# Side-chain changes in a minibinder against a ChrR-like cupin protein

The target was a ChrR-like cupin domain-containing protein from unclassified Candidatus Rokubacteria.

Target sequence: MSEPPISQYVDVGAVPWQERYPGVHWKVLWEDPVRKARAILIRYEAGATIPRHRHVGDEQIFVLEGSVSDDTGTCTAGNYARRPPGCVHAVASKTGALVLAITTGPTEPL

Starting binder sequence: SRQERNRARLEQVEKRLKEILAEMKKKGSKASEEALEELEELRAEYIKLAKKVKLDAERAFKFLQEVDYLEIQVRIEKKKV

The two are predicted to dock like this:
């Protein structure tokens, strides 16, 4: 057997921002391409939206700055939200936001 | 007009992205690194143009998700080789 895997540390400041959807920028901190799972730092511009989608995997978020909302609630800075598998929603950030998101699988657009 | 040119270029970019996606579906692990690089450049241009012409957000989101997940699938297949 080879050596066991070791901890993976990421200098977030060295990861470039990439706009992935209009007004939504990512830093991909980690990904598992097989499961389509990711850890992502997401920056929402003020007024940015992500249209309706279904979560095939689980999504857990922690809001670092600002807030994000869907039709059932708002997650503000310092708080957590979970989108269980099967969850359908659209997301908006009126004022903009910085969010850590951890997903275990993909989303499907509707 | 400028908006007409932006919409024409957006259509060209979308068409080319669709061609690359189709080639990637066929080639899997044989898809070239050049194709992946072109895909990333065109994705960035697509987003810029979509914002300029105020393309329907649901249409853009659906297309960009397809681009993202197919790229990931190709990268997985290339690693297996």
């Amino acid at each position: 057997m080879s050596e066991p895997p070791i901890s993976q540390y990421v200098d977030v400041g060295a990861v470039p921002w990439q706009e992935r959807y209009p007004g939504v920028h990512w830093k991909v901190l980690w990904e598992d391409p097989v499961r389509k799972a990711r850890a992502i730092l997401i920056r929402y511009e003020a007024g940015a939206t992500i249209p309706r989608h279904r979560h095939v995997g689980d999504e857990q978020i922690f809001v670092l700055e600002g807030s994000v909302s869907d039709d059932t609630g708002t997650c503000t800075a310092g708080n957590y939200a979970r989108r269980p598998p099967g969850c359908v929603h659209a997301v908006a950030s009126k004022t903009g936001a910085l969010v850590l998101a951890i997903t275990t699988g993909p989303t499907e657009p509707l | 007009s400028r908006q007409e040119r932006n919409r024409a270029r957006l259509e060209q970019v979308e068409k080319r992205l669709k061609e690359i996606l189709a080639e990637m579906k066929k080639k899997g692990s044989k898809a070239s690194e050049e194709a992946l690089e072109e895909l990333e450049e065109l994705r960035a241009e697509y987003i810029k143009l979509a914002k300029k012409v105020k393309l329907d957000a649901e249409r853009a989101f659906k297309f960009l998700q397809e681009v993202d997940y197919l790229e990931i699938q190709v990268r997985i297949e290339k690693k297996k080789v």

All structures and outcomes described here were predicted by computation, and none was measured.

## Design 1: E58D, L64Y, D68L and K79P

All four changes fell in the binder's third helix. E58 had rested against target P51 and L64 against target Y21, while D68 formed salt bridges with target R20 and R38, and K79 grazed target P33.

The changed binder was predicted to bind far worse than the starting sequence, which remained the working design. No reliable binding arrangement emerged. Leucine could not pair with the arginines, and proline may have disturbed the helix, but the effects were not separable.

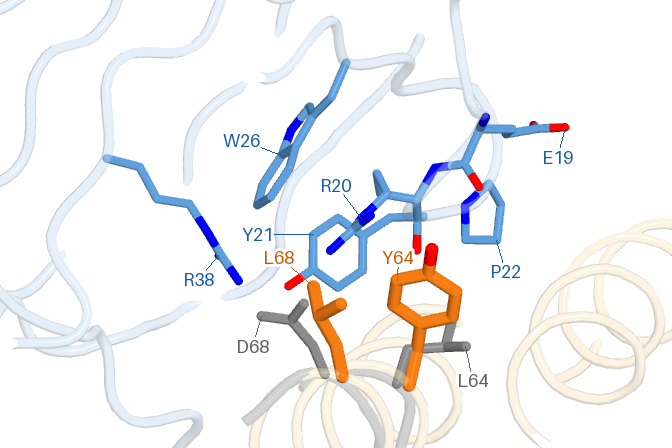
D68L and L64Y overlaid on the earlier pose near target R20, Y21 and R38, with old side chains gray, new ones orange and target residues blue. These views use one predicted model apiece and draw its polar contacts as dashes; some don't hold up in repeat predictions, and the text doesn't count them.

## Design 2: K51L and I76D

Binder K51, in the second helix, had formed salt bridges with target E19 and E45 and lain against target P22. Binder I76, in the third, had touched target P33 and V34.

The computed verdict was greatly reduced binding, and the pair was dropped. The binder could not be placed with confidence. Losing the positive charge between two glutamates was a plausible cause, although the aspartate may have contributed.

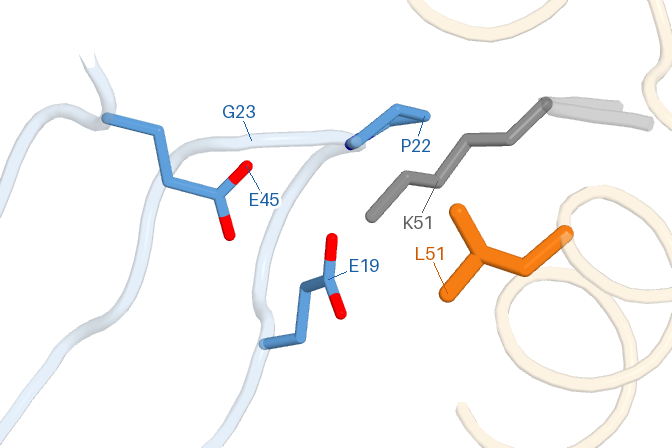
K51L beside target E19, P22 and E45.

## Design 3: R43Q and Q65N

Binder R43, in the second helix, had sat near the like charge of target R20. Binder Q65, in the third, had contacted target Y21 and P109 and hydrogen-bonded to target T107.

Together the changes strengthened the predicted interaction, giving a new working design. Q43 only brushed target R20, while N65 hydrogen-bonded to target Y21 and the backbone of target T107. Relief of repulsion, a better fit for the shorter amide, or both could explain the gain.

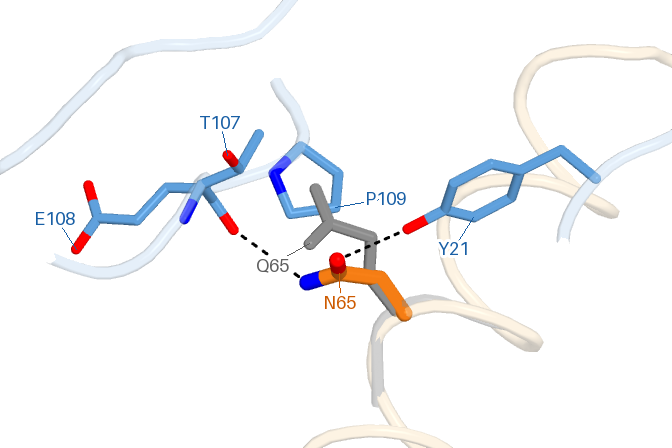
Q65N among target Y21, T107 and P109.

## Design 4: F63L and I76S

In the binder's third helix, F63 had made no lasting target contact, and I76 had leaned on target P33.

The predicted binding outlook was positive, and both changes were kept. L63 also stayed clear of the target. S76 hydrogen-bonded to the backbone of target P33 and touched target K36, while binder I72 replaced binder Y69 against that lysine. A small hydroxyl side chain may have suited the accessible backbone, though it was not tested alone.

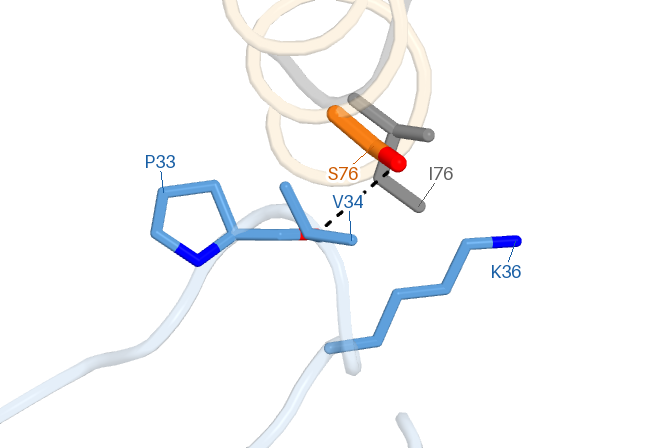
I76S near target P33, V34 and K36, with the old binder overlaid on the new pose.

## Design 5: L21K, F61E, D68Q and K79M

Binder F61, in the third helix, had nestled among target Y21, I50, P51, H53 and P109. Binder D68 had paired with target R20 and R38, and binder K79 had touched target P33 and V34. L21, in the binder's first helix, had no persistent target partner.

This binder fell far short of the working design in predicted binding and was discarded. It found no dependable orientation, plausibly because it had surrendered both aromatic packing and salt bridges.

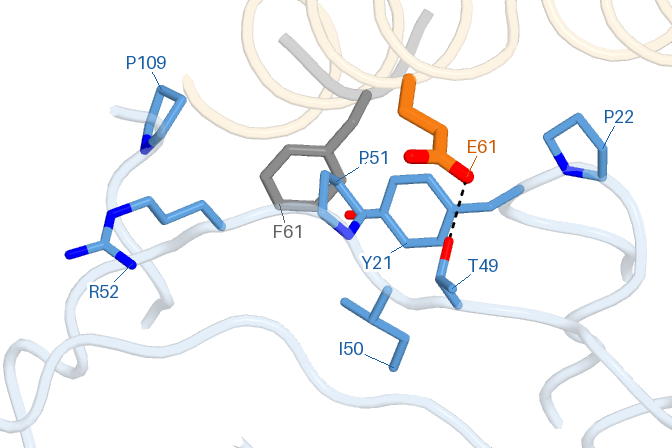
F61E beside target Y21, I50, P51 and P109.

## Design 6: F61E and S76I

Binder F61 was again replaced in its largely nonpolar site, while binder S76, bonded to the backbone of target P33, reverted to isoleucine.

The verdict was a large predicted loss of binding, and neither change was retained. No credible complex resulted. Since earlier designs had docked with I76, suspicion fell mainly on F61E, which put a charge where a ring had fitted.

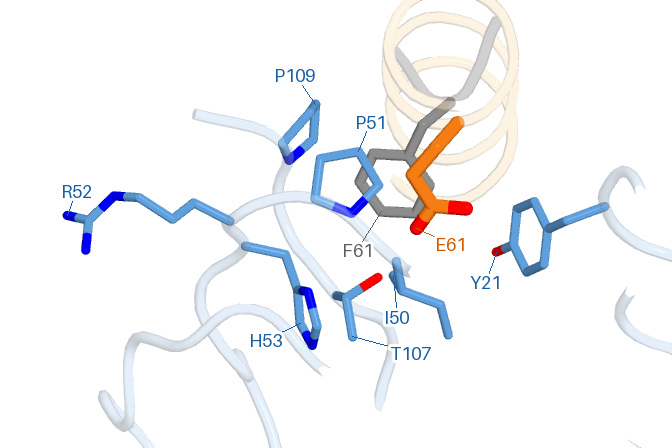
F61E among target Y21, I50, H53 and P109.

## Design 7: N65L and I72F

In the binder's third helix, N65 had hydrogen-bonded to target Y21 and T107, and I72 had lain against target K36 and P106.

These changes weakened the modelled interaction and were set aside. L65 kept similar neighbours without the hydrogen bonds, and F72 spread across target E31, D32, P33, K36 and R38. The broader packing apparently failed to replace the polar anchoring.

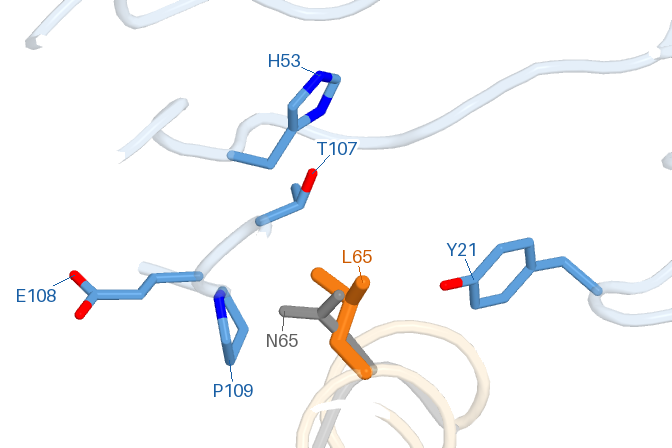
N65L beside target Y21, T107, E108 and P109.

## Design 8: Y69N and I72M

Binder Y69 had rested on target P106 and E108, and binder I72, a helical turn further along, on target K36 and P106.

The computed outlook for binding was favorable, and this became the working design. N69 hydrogen-bonded to the backbone of target T107, and M72 settled against target P33, K36 and R38. Either the added bond or methionine's flexibility among long side chains may have helped.

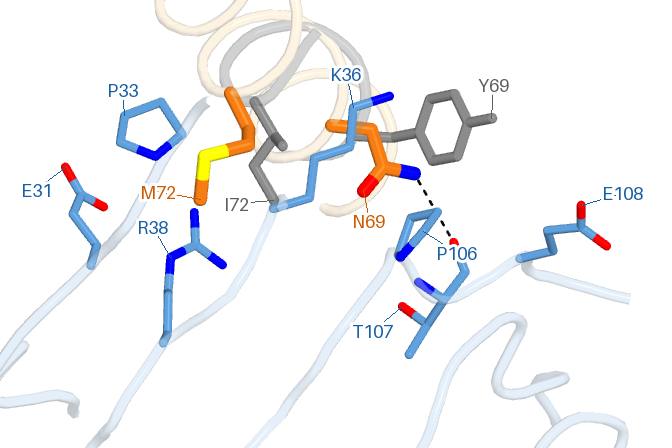
I72M and Y69N near target P33, K36, R38 and T107.

## Design 9: A57I and M72K

In the binder's third helix, A57 had scarcely reached target P51, while M72 had contacted target P33, K36 and R38.

The resulting binder was predicted to trail the working design by a wide margin and was not kept. Its placement was uncertain. A lysine beside target K36 and R38 probably introduced repulsion, although crowding by I57 could not be excluded.

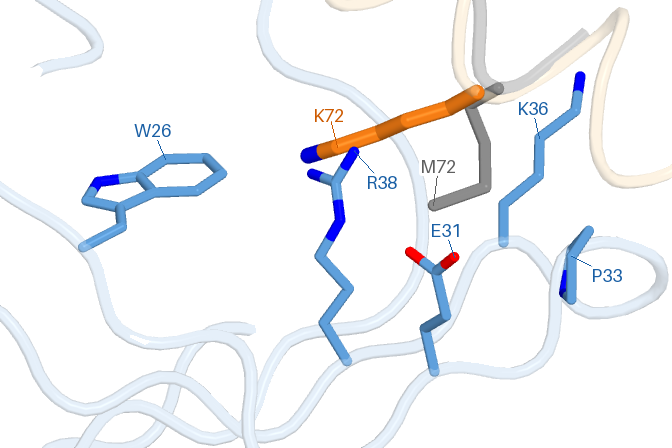
M72K overlaid on the earlier pose near target P33, K36 and R38.

## Design 10: F61W and S76P

Binder F61 had occupied the site around target Y21 and I50, and binder S76 had bonded to the backbone of target P33.

The prediction was reduced binding, so the working design stood. W61 kept the old partners and added target E108. P76 had no stable contact, and neighbouring binder residues lost their hold on target P33 and K36. That pattern suggested disruption by proline, without clearing tryptophan.

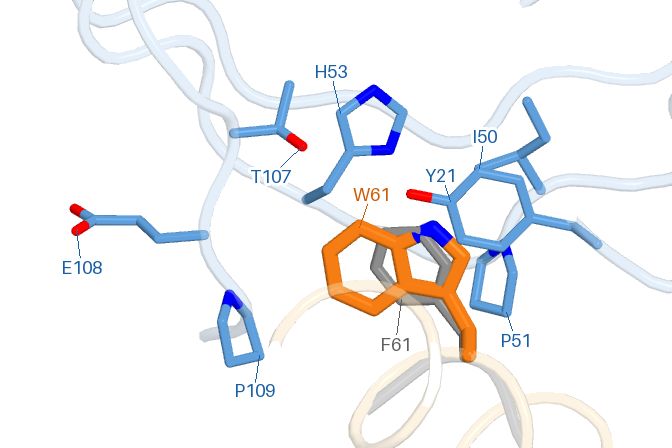
F61W among target Y21, I50, H53, E108 and P109.

## Design 11: A57Q and M72V

These changes replaced binder A57, at the edge of target P51, and binder M72, against target P33, K36 and R38.

They left the predicted interaction about as strong as before and were not adopted. V72 retained only target P33, but Q57 hydrogen-bonded to target T49 and binder R75 formed a salt bridge with target E31. Gains and losses may have cancelled.

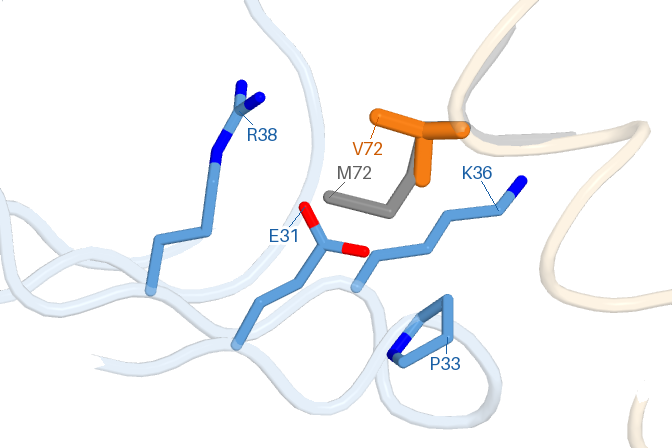
M72V near target E31, P33, K36 and R38.

## Design 12: E58F and K79L

Binder E58 had touched target P51, and binder K79 target P33 and V34.

The modelled binding outlook was neutral, and the working design was unchanged. F58 lay against target P109 and L110, while L79 kept the lysine's partners. Neither original charge appeared essential.

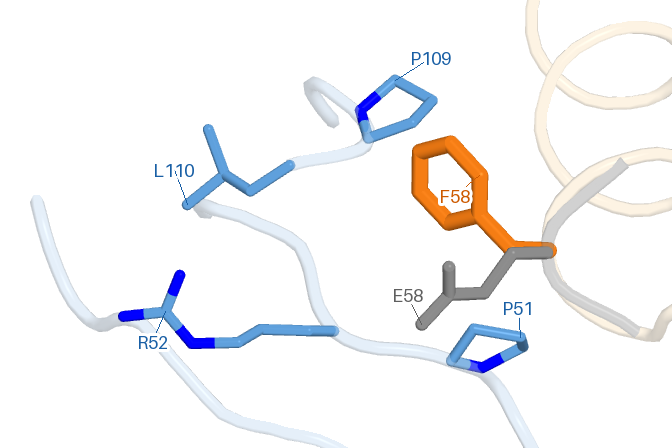
E58F near target P51, P109 and L110.

## Design 13: E58K, L70V, Q73E and K79A

Along the binder's third helix, E58 had contacted target P51, Q73 had hydrogen-bonded to target K36, and K79 had covered target P33 and V34. Binder L70 had no regular target contact.

This binder outperformed the working design in predicted binding and replaced it. E73 formed a salt bridge with target K36, and binder M72 shifted toward target G105 and P106. A79 still touched target P33, whereas K58 and V70 made little or no contact. The new charge pair was a plausible but unisolated source of the gain.

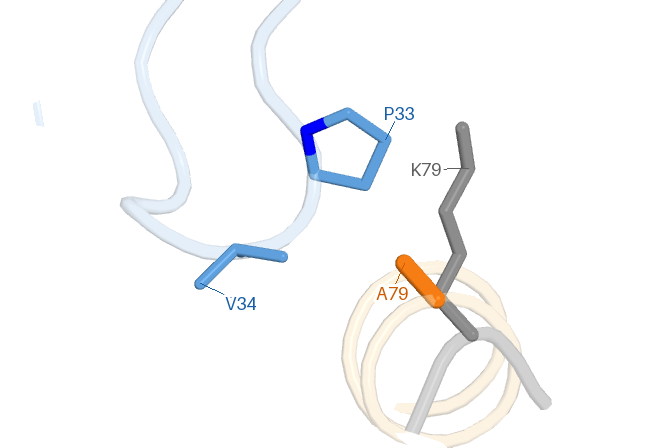
K79A beside target P33 and V34.

## Design 14: M72S and A79F

Binder M72 had stretched across target K36, G105 and P106, and binder A79 had met target P33.

The computed verdict was weaker binding, and both changes were dropped. S72 hardly reached target K36, while F79 found no partner beyond target P33. Serine was probably too short to replace methionine's packing.

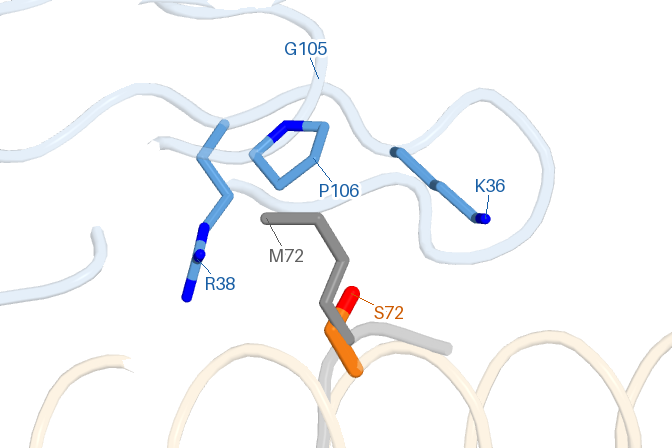
M72S near target K36, G105 and P106.

## Design 15: K51Q and K80F

Binder K51 had bridged target E19 and E45, and binder K80, near the end of the third helix, had rested on target V34.

The pair weakened the predicted interaction and was not carried forward. Q51 hydrogen-bonded to target E19 but lost target E45, while F80 stayed on target V34. A neutral amide seemed a poor substitute for a charge between two carboxylates.

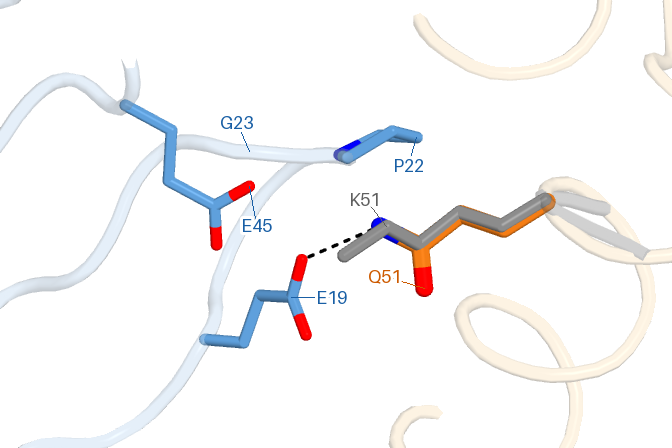
K51Q beside target E19, P22 and E45.

## Design 16: E40K, L64V, D68E and A79G

Binder E40, in the second helix, had skimmed target Q18. Binder L64 and A79 had touched target Y21 and P33 respectively, and binder D68 had paired with target R20 and R38 while contacting target W26.

The predicted binding outlook was negative, and the changes were discarded. E68 preserved the salt bridges but lost target W26, and K40 brought positive charge near target R20. V64 kept its partner, while G79 made almost no contact. Repulsion, poorer packing or glycine's weak helix preference could each have contributed.

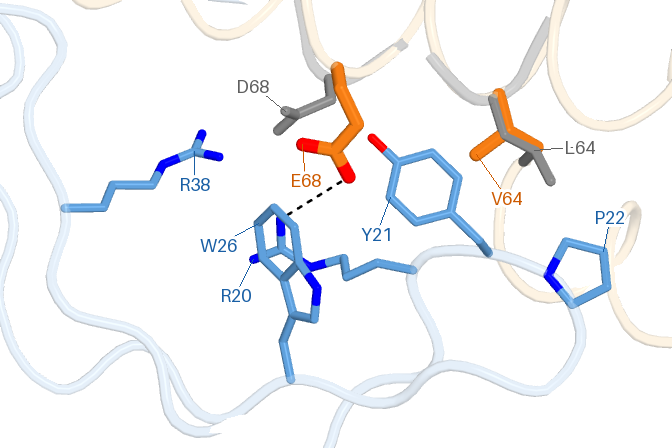
D68E and L64V near target R20, Y21, W26 and R38.

## Design 17: K51W and K80W

Tryptophans replaced binder K51, the partner of target E19 and E45, and binder K80, against target V34.

This binder was predicted to bind far less well than the working design and was rejected. W51 hydrogen-bonded to target E19 and lay on target P22 and G23, while W80 remained on target V34. The salt bridges at position 51 vanished and binder I47 lost target Y21, suggesting that bulk compounded the loss of charge.

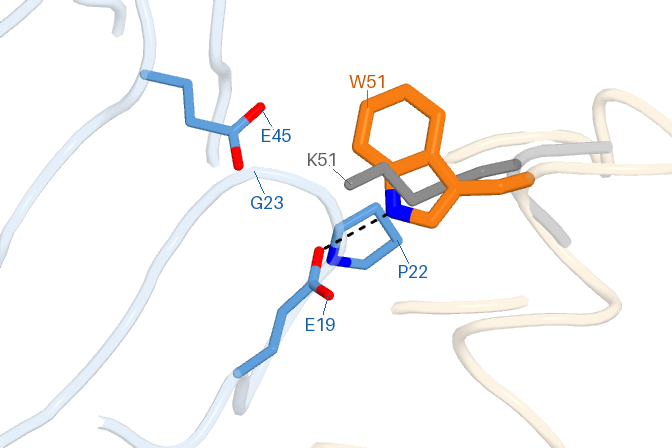
K51W beside target E19, P22, G23 and E45.

## The final design

Design 13 was the best overall, with a confidently modelled interface and far better predicted binding than the start. It carried R43Q, E58K, F63L, Q65N, Y69N, L70V, I72M, Q73E, I76S and K79A.

Final binder sequence: SRQERNRARLEQVEKRLKEILAEMKKKGSKASEEALEELEELQAEYIKLAKKVKLDAKRAFKLLNEVDNVEMEVRSEKAKV

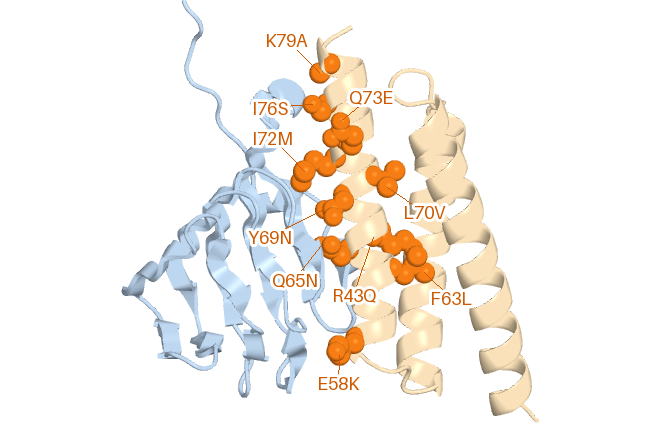
The final complex, with the target pale blue, the binder pale orange and side chains that differ from the start as orange spheres.

## What the target asked of a binder

Because changes always came in groups, the preferences at single positions remained inferences. The predictions favored a nonpolar centre, with binder F61 among target Y21, I50, P51, H53 and P109, and binder I47 and L64 also against target Y21. Around it they favored complementary charges: binder K51 for target E19 and E45, binder D68 for target R20 and R38, binder E71 for target R20, and binder E73 for target K36.

Short polar side chains at binder positions 65, 69 and 76 supplied hydrogen bonds to target T107 and the backbone of target P33, and a flexible nonpolar methionine suited binder position 72. Binder positions 58 and 79 seemed more permissive. The predictions argued against removing the charges at binder positions 51 and 68, charging position 61, placing positive groups near target R20, K36 or R38, and putting proline in the third helix.